# Shaping a minibinder against an Hsp90 ATPase activator homologue

The starting design is an 88-residue minibinder that meets its target mainly through two helices and the loop between them. The target is the Activator of Hsp90 ATPase homologue 1/2-like C-terminal domain-containing protein from Tessaracoccus flavescens.

Target sequence: MIRHTTGRLRGDNEIAVARTFRGTADDVWQSFTDPTRLSRWYGTYTGDCADGRVTVVMTAEEGHEGTPFHIVRCERPHVLEARAEEAGVEWRLTLEVTEHDGISTLTLVQAFDSPDEVGSVGPGWEYYLDRLVAAETGQDVEAISWDEYYPVQQAYYTQLATQMRF

Starting binder: MERRYSPEERARLDRMRAFVRELRLWAGFHLHPRQRRLGRAFVAYLRDEGLLPRDLSPKAIRLSDPATAEATERFIRENGLEHYLEAA

The binder's central loop, including F29, H30, L31 and H32, lies against a largely aromatic target surface that includes W91, W125, Y128 and W146. From helix 1, binder E22 hydrogen bonds to target Y150 and Q154. From helix 2, binder R36 forms salt bridges with target E61 and E86. All structures and outcomes here are model predictions, untested by experiment. Each variant is compared with the baseline, meaning the best design so far.

## Position 31 in the central loop

Variant L31F has higher predicted affinity for the target than the baseline. The leucine packs against target W146, whereas the phenylalanine contacts target W91, V121, G124, W125 and Y128, keeping the backbone hydrogen bond to Y128. A flat, nonpolar ring plausibly fills this hydrophobic pocket well. Its neighbours adjust: binder H30 loses its hydrogen bond to target S120, and binder E22 gains one. L31F joins the baseline.

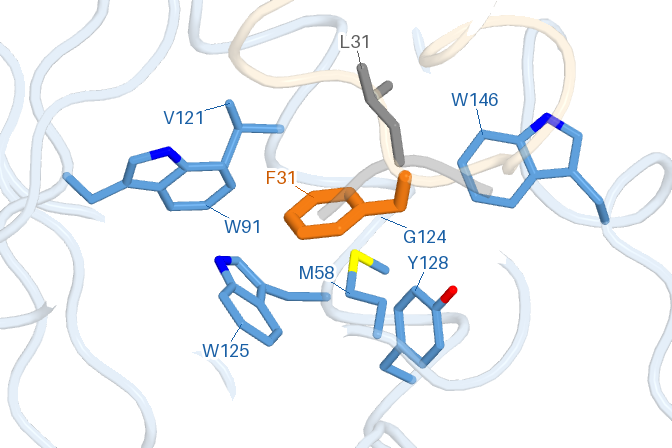
L31F beside target W91, V121, G124, W125 and Y128, with the old side chain gray, the new one orange and target residues blue. Dashes in these pictures mark polar contacts in a single prediction; the text goes by what most predictions agree on, which may be fewer bonds.

Once F31Y is introduced, the design is predicted to become a far weaker binder. The phenylalanine sits among target W91, V121 and W125, but with tyrosine the complex cannot be placed reliably. The only addition is a hydroxyl, which may be too bulky here or costly to bury without a partner. F31 stays.

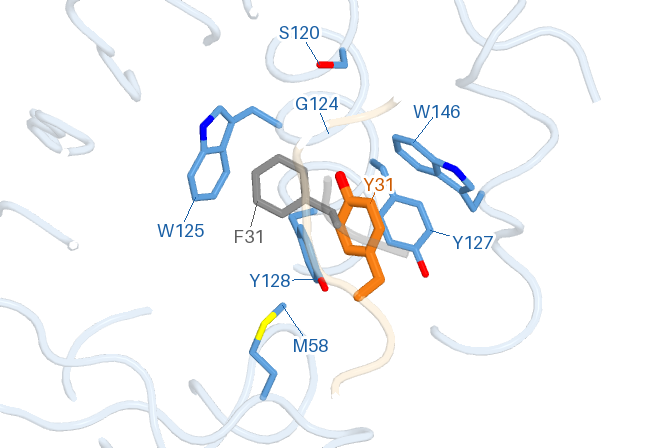
F31Y with target G124, W125, Y127, Y128 and W146.

## The flanking helices and the outer loop

Computed affinity following W26E turns out much lower. Binder W26, in helix 1, only grazes target Y150, yet the glutamate variant has no dependable bound arrangement. So light a contact does not explain the loss. The tryptophan may support the binder's own structure, or a new negative charge may suit this acidic target poorly. The edit is dropped.

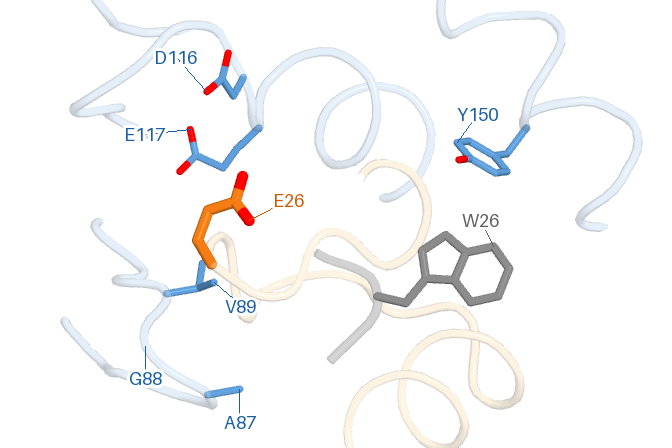
W26E laid onto the baseline's pose, with target V89, D116, E117 and Y150.

The P33A variant is expected to bind far less tightly than the baseline. Binder P33 rests against target A60 at the start of helix 2, and with alanine the model finds no convincing placement. Proline restricts backbone rotation and often suits a helix's first turn, so its value may lie in positioning the adjoining loop. P33 is kept.

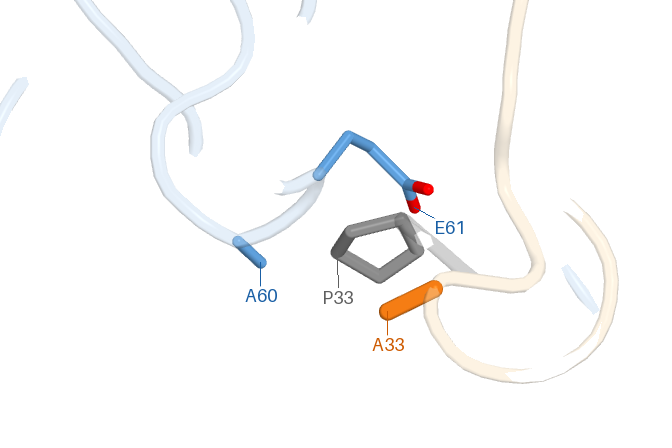
P33A with target A60 and E61.

Our model estimates that K59F diminishes binding. In this baseline, binder K59 reaches from an outer loop to form a salt bridge with target E117. Phenylalanine cannot pair with that charge, a likely reason for the decline, though the variant's position is too uncertain to assign new contacts. The lysine remains.

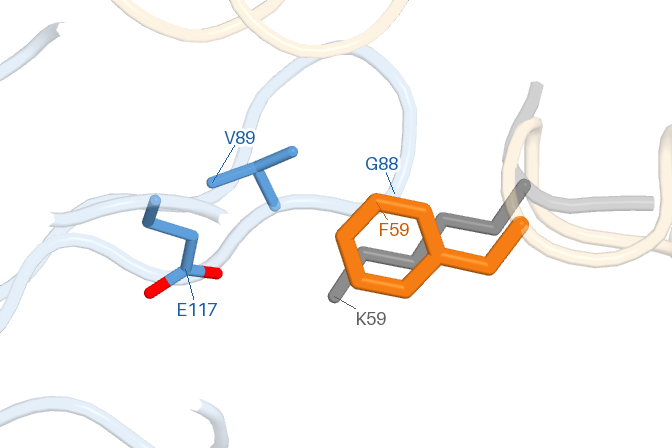
K59F with target G88, V89 and E117.

P33W yields a binder predicted to grip the target less firmly than the baseline. Tryptophan touches target A60 just as proline does, and gains no other partner despite its size. The loss is milder than with alanine, but preserving this contact seems insufficient to replace proline's backbone constraint. The baseline is unchanged.

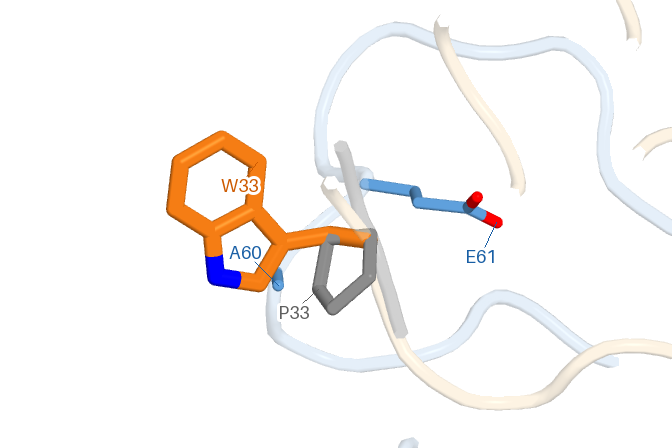
P33W with target A60 and E61.

Variant E22L has far lower predicted affinity than the baseline. Binder E22 hydrogen bonds to target S120, Y150 and Q154, while the leucine variant has no trustworthy bound position. Leucine's side chain cannot accept hydrogen bonds, so the edit probably removes a polar anchor for helix 1. E22 is retained.

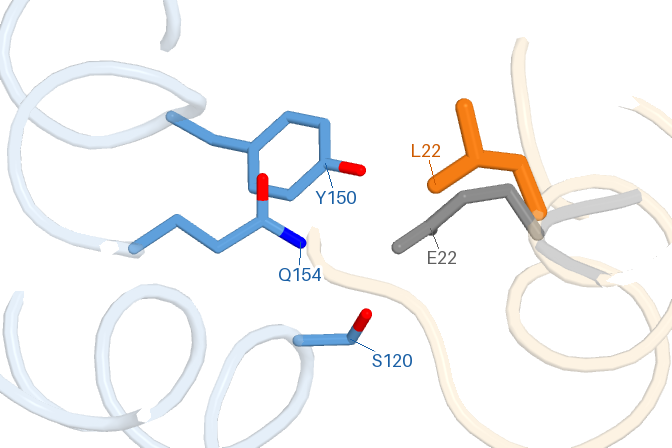
E22L laid onto the baseline's pose, with target S120, Y150 and Q154.

## The central loop and the approach from helix 1

With G28A introduced, the design is predicted to be neither a tighter nor a weaker binder. The glycine's backbone hydrogen bond to target W91 gives way to alanine packing against the same residue. Binder F29 also gains a backbone hydrogen bond to target E86 and contacts with target L93 and W125. These changes may simply offset one another, a reminder that new contacts need not bring a benefit. The baseline keeps G28.

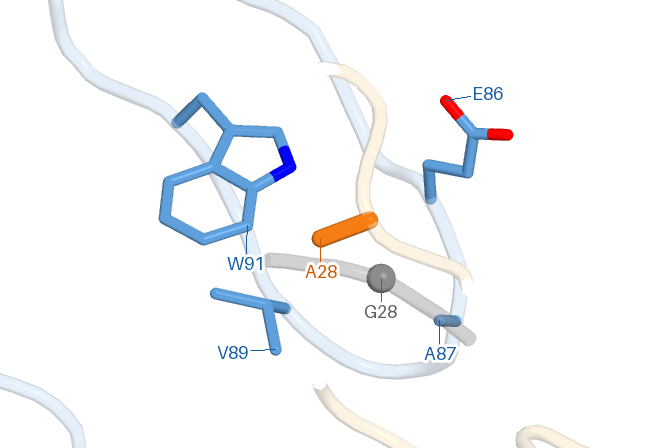
G28A with target E86, A87, V89 and W91.

Modelled affinity following L25G turns out lower. Binder L25 leans on target E117, whereas glycine makes no lasting contact. Some packing appears elsewhere, but binder E22 loses its hydrogen bond to target S120 and binder R36 its salt bridge with target E86. Glycine both removes a contact surface and tends to loosen helices, and either could contribute. L25 stays.

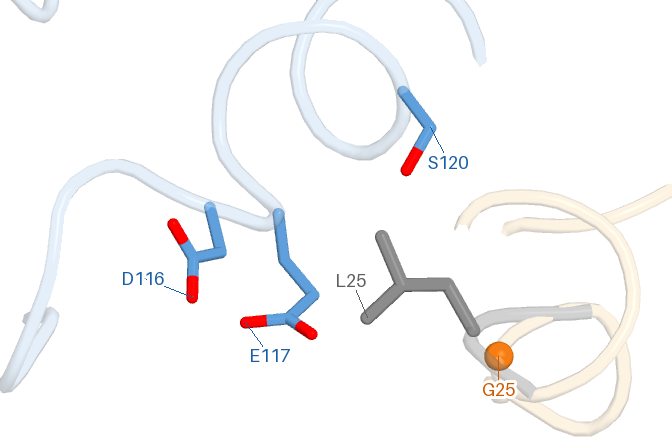
L25G with target D116, E117 and S120.

The H30E variant should, by prediction, bind far less tightly than the baseline. With F31 present, binder H30 lies against target W146 and Y150 rather than in its original site near W91. Glutamate leaves the complex without a credible arrangement, perhaps because a charged group is hard to accommodate on this aromatic surface. It is not carried forward.

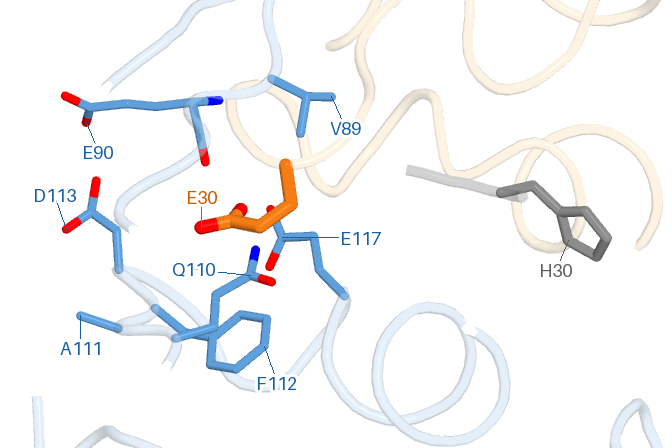
H30E laid onto the baseline's pose, with target V89, E90, F112, D113 and E117.

Our model estimates that F29D sharply diminishes binding. Binder F29 packs against target V89, W91, E117 and V121, and no reliable placement emerges with aspartate. Replacing a large ring with a short acid probably sacrifices hydrophobic burial while bringing negative charge near target E117. F29 is kept.

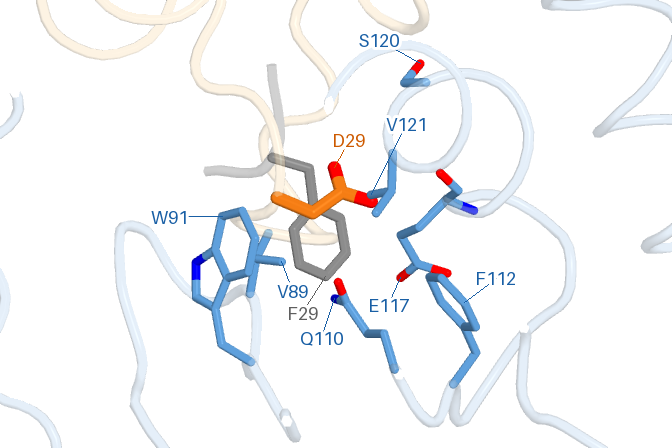
F29D laid onto the baseline's pose, with target V89, W91, E117 and V121.

H30A yields a binder predicted to grip the target much more firmly than the baseline. Where histidine rests on target W146 and Y150, alanine tucks against target W91, V121, G124 and W125. Binder F29 regains contact with target A84 and E86, and binder R24 hydrogen bonds to the backbone of target A87, although binder R36 and R40 lose salt bridges with target E86. Taken with the glutamate result, this suggests that a small, nonpolar residue lets the loop settle into the pocket. H30A joins L31F in the baseline.

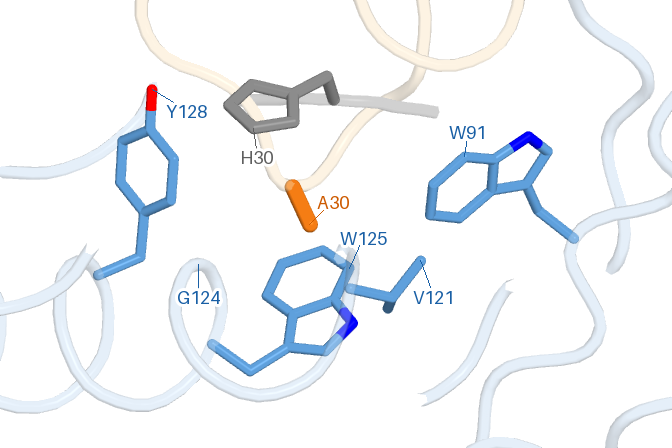
H30A with target W91, V121, G124, W125 and Y128, the old binder laid onto the new pose.

## The polar rim and the entry to helix 2

Variant Q35E has predicted affinity similar to the baseline's. At this helix 2 position, glutamine and glutamate both pack against target W146 and hydrogen bond to it. They are nearly the same shape, and either can accept a hydrogen bond from tryptophan, which may explain why the charge is tolerated. Q35 remains.

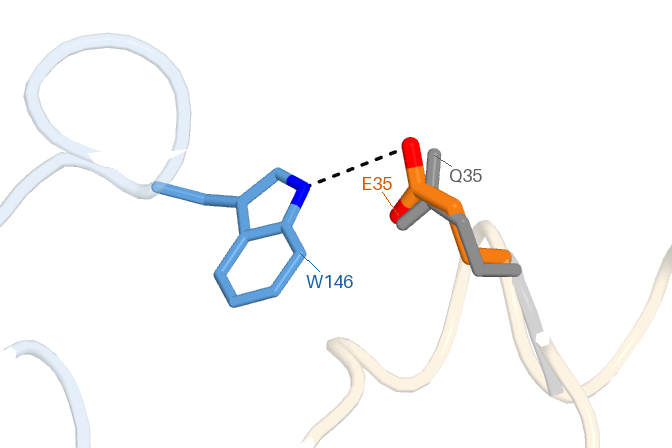
Q35E with target W146.

Once E22N is introduced, the design becomes a far weaker binder in the prediction. Asparagine still hydrogen bonds to target S120, Y150 and Q154, but the binder shifts. Binder R21 gains a salt bridge with target D116, while hydrogen bonds vanish between binder R24, W26 and F29 and target A87, Y150 and Y42, respectively. The shorter side chain may reach its partners only by displacing the binder. Together with E22L, this suggests that glutamate's reach, and perhaps its charge, matters alongside its polarity. The edit is dropped.

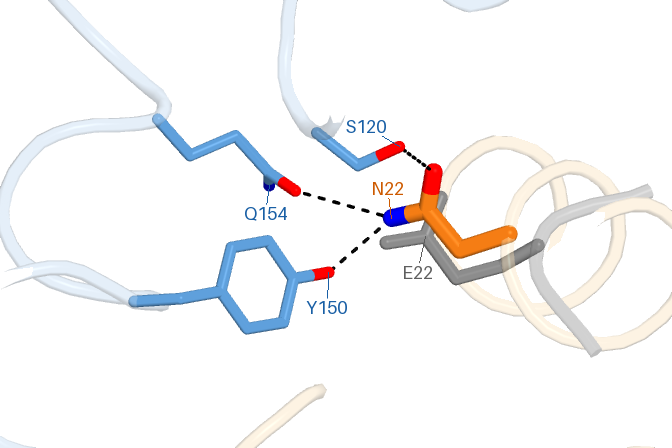
E22N with target S120, Y150 and Q154.

Computed affinity following P33V turns out much lower. Proline again contacts target A60, while the valine variant cannot be positioned with confidence. Valine is close to proline in size, but lacks its ring and is a poor helix former. With alanine and tryptophan also falling short, backbone geometry is the likeliest common explanation. P33 stays.

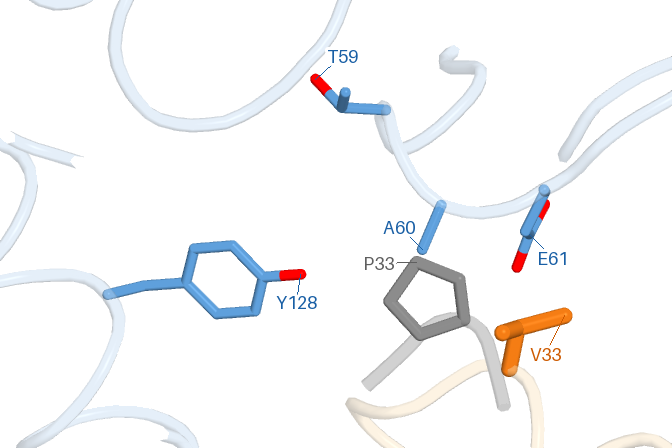
P33V with target T59, A60, E61 and Y128.

The H32P variant is expected to bind more tightly than the baseline. Histidine at this loop position touches target Y127 and W146, and proline keeps only W146. Binder R24 gains a hydrogen bond to the backbone of target G88 and packs on target V89, while binder A30 loses contact with target V121 and binder Q35 with target W146. These exchanges do not clearly explain the gain, but consecutive prolines may hold the loop in a shape suited to the target. H32P is carried forward.

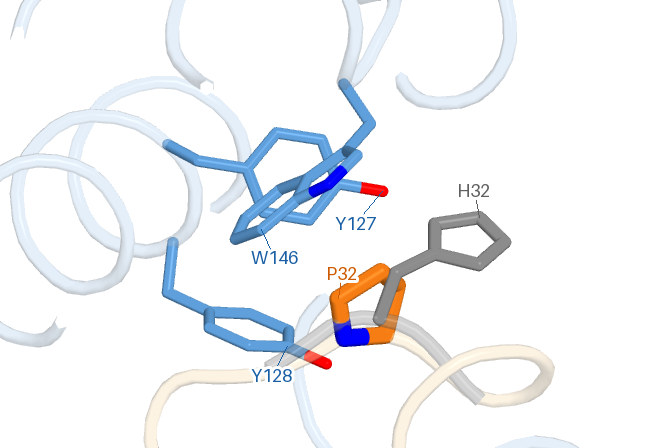
H32P with target Y127, Y128 and W146.

## The interface as a whole

The best design carries H30A+L31F+H32P. It is predicted to bind far more tightly than the starting design, and its interface is modelled with confidence.

Final binder: MERRYSPEERARLDRMRAFVRELRLWAGFAFPPRQRRLGRAFVAYLRDEGLLPRDLSPKAIRLSDPATAEATERFIRENGLEHYLEAA

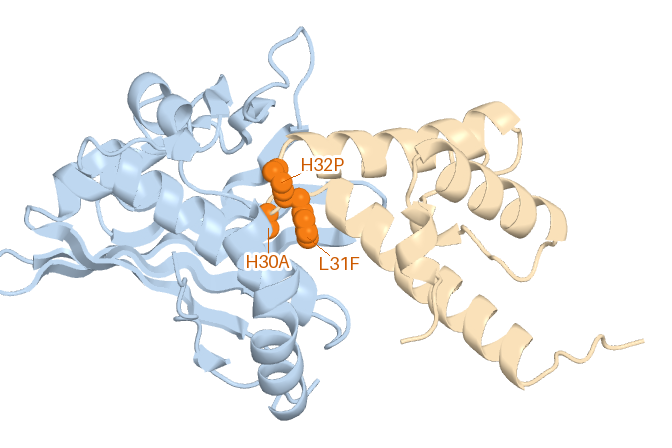
The whole final complex, with the target pale blue, the binder pale orange and the side chains that differ from the start as orange spheres.

The predictions favor a nonpolar, conformationally restricted central loop. Binder position 29 suits an aromatic ring, which in the final design packs among target T67, F69, W91 and W125. Position 30 suits a small alanine against target G124 and W125. Position 31 suits phenylalanine, now touching target W91, S120 and W146 with its backbone bonded to Y128. Prolines are preferred at 32 and 33, beside target W146 and A60.

Around that core, the predictions favor keeping binder E22 for hydrogen bonds to target S120 and Y150, L25 against target V89 and E117, W26 against target Y150, and lysine over phenylalanine at 59. Binder R24 bonds to the backbone of target A87 and G88, and binder R36 and R40 pair with target E61, though none of these arginines is tested directly. Binder positions 28 and 35 tolerate the conservative edits tried. The changes to avoid, according to the model, are acids at binder positions 26, 29 and 30, a ring hydroxyl at 31, glycine at 25, a shorter or nonpolar side chain at 22, and loss of the proline at 33.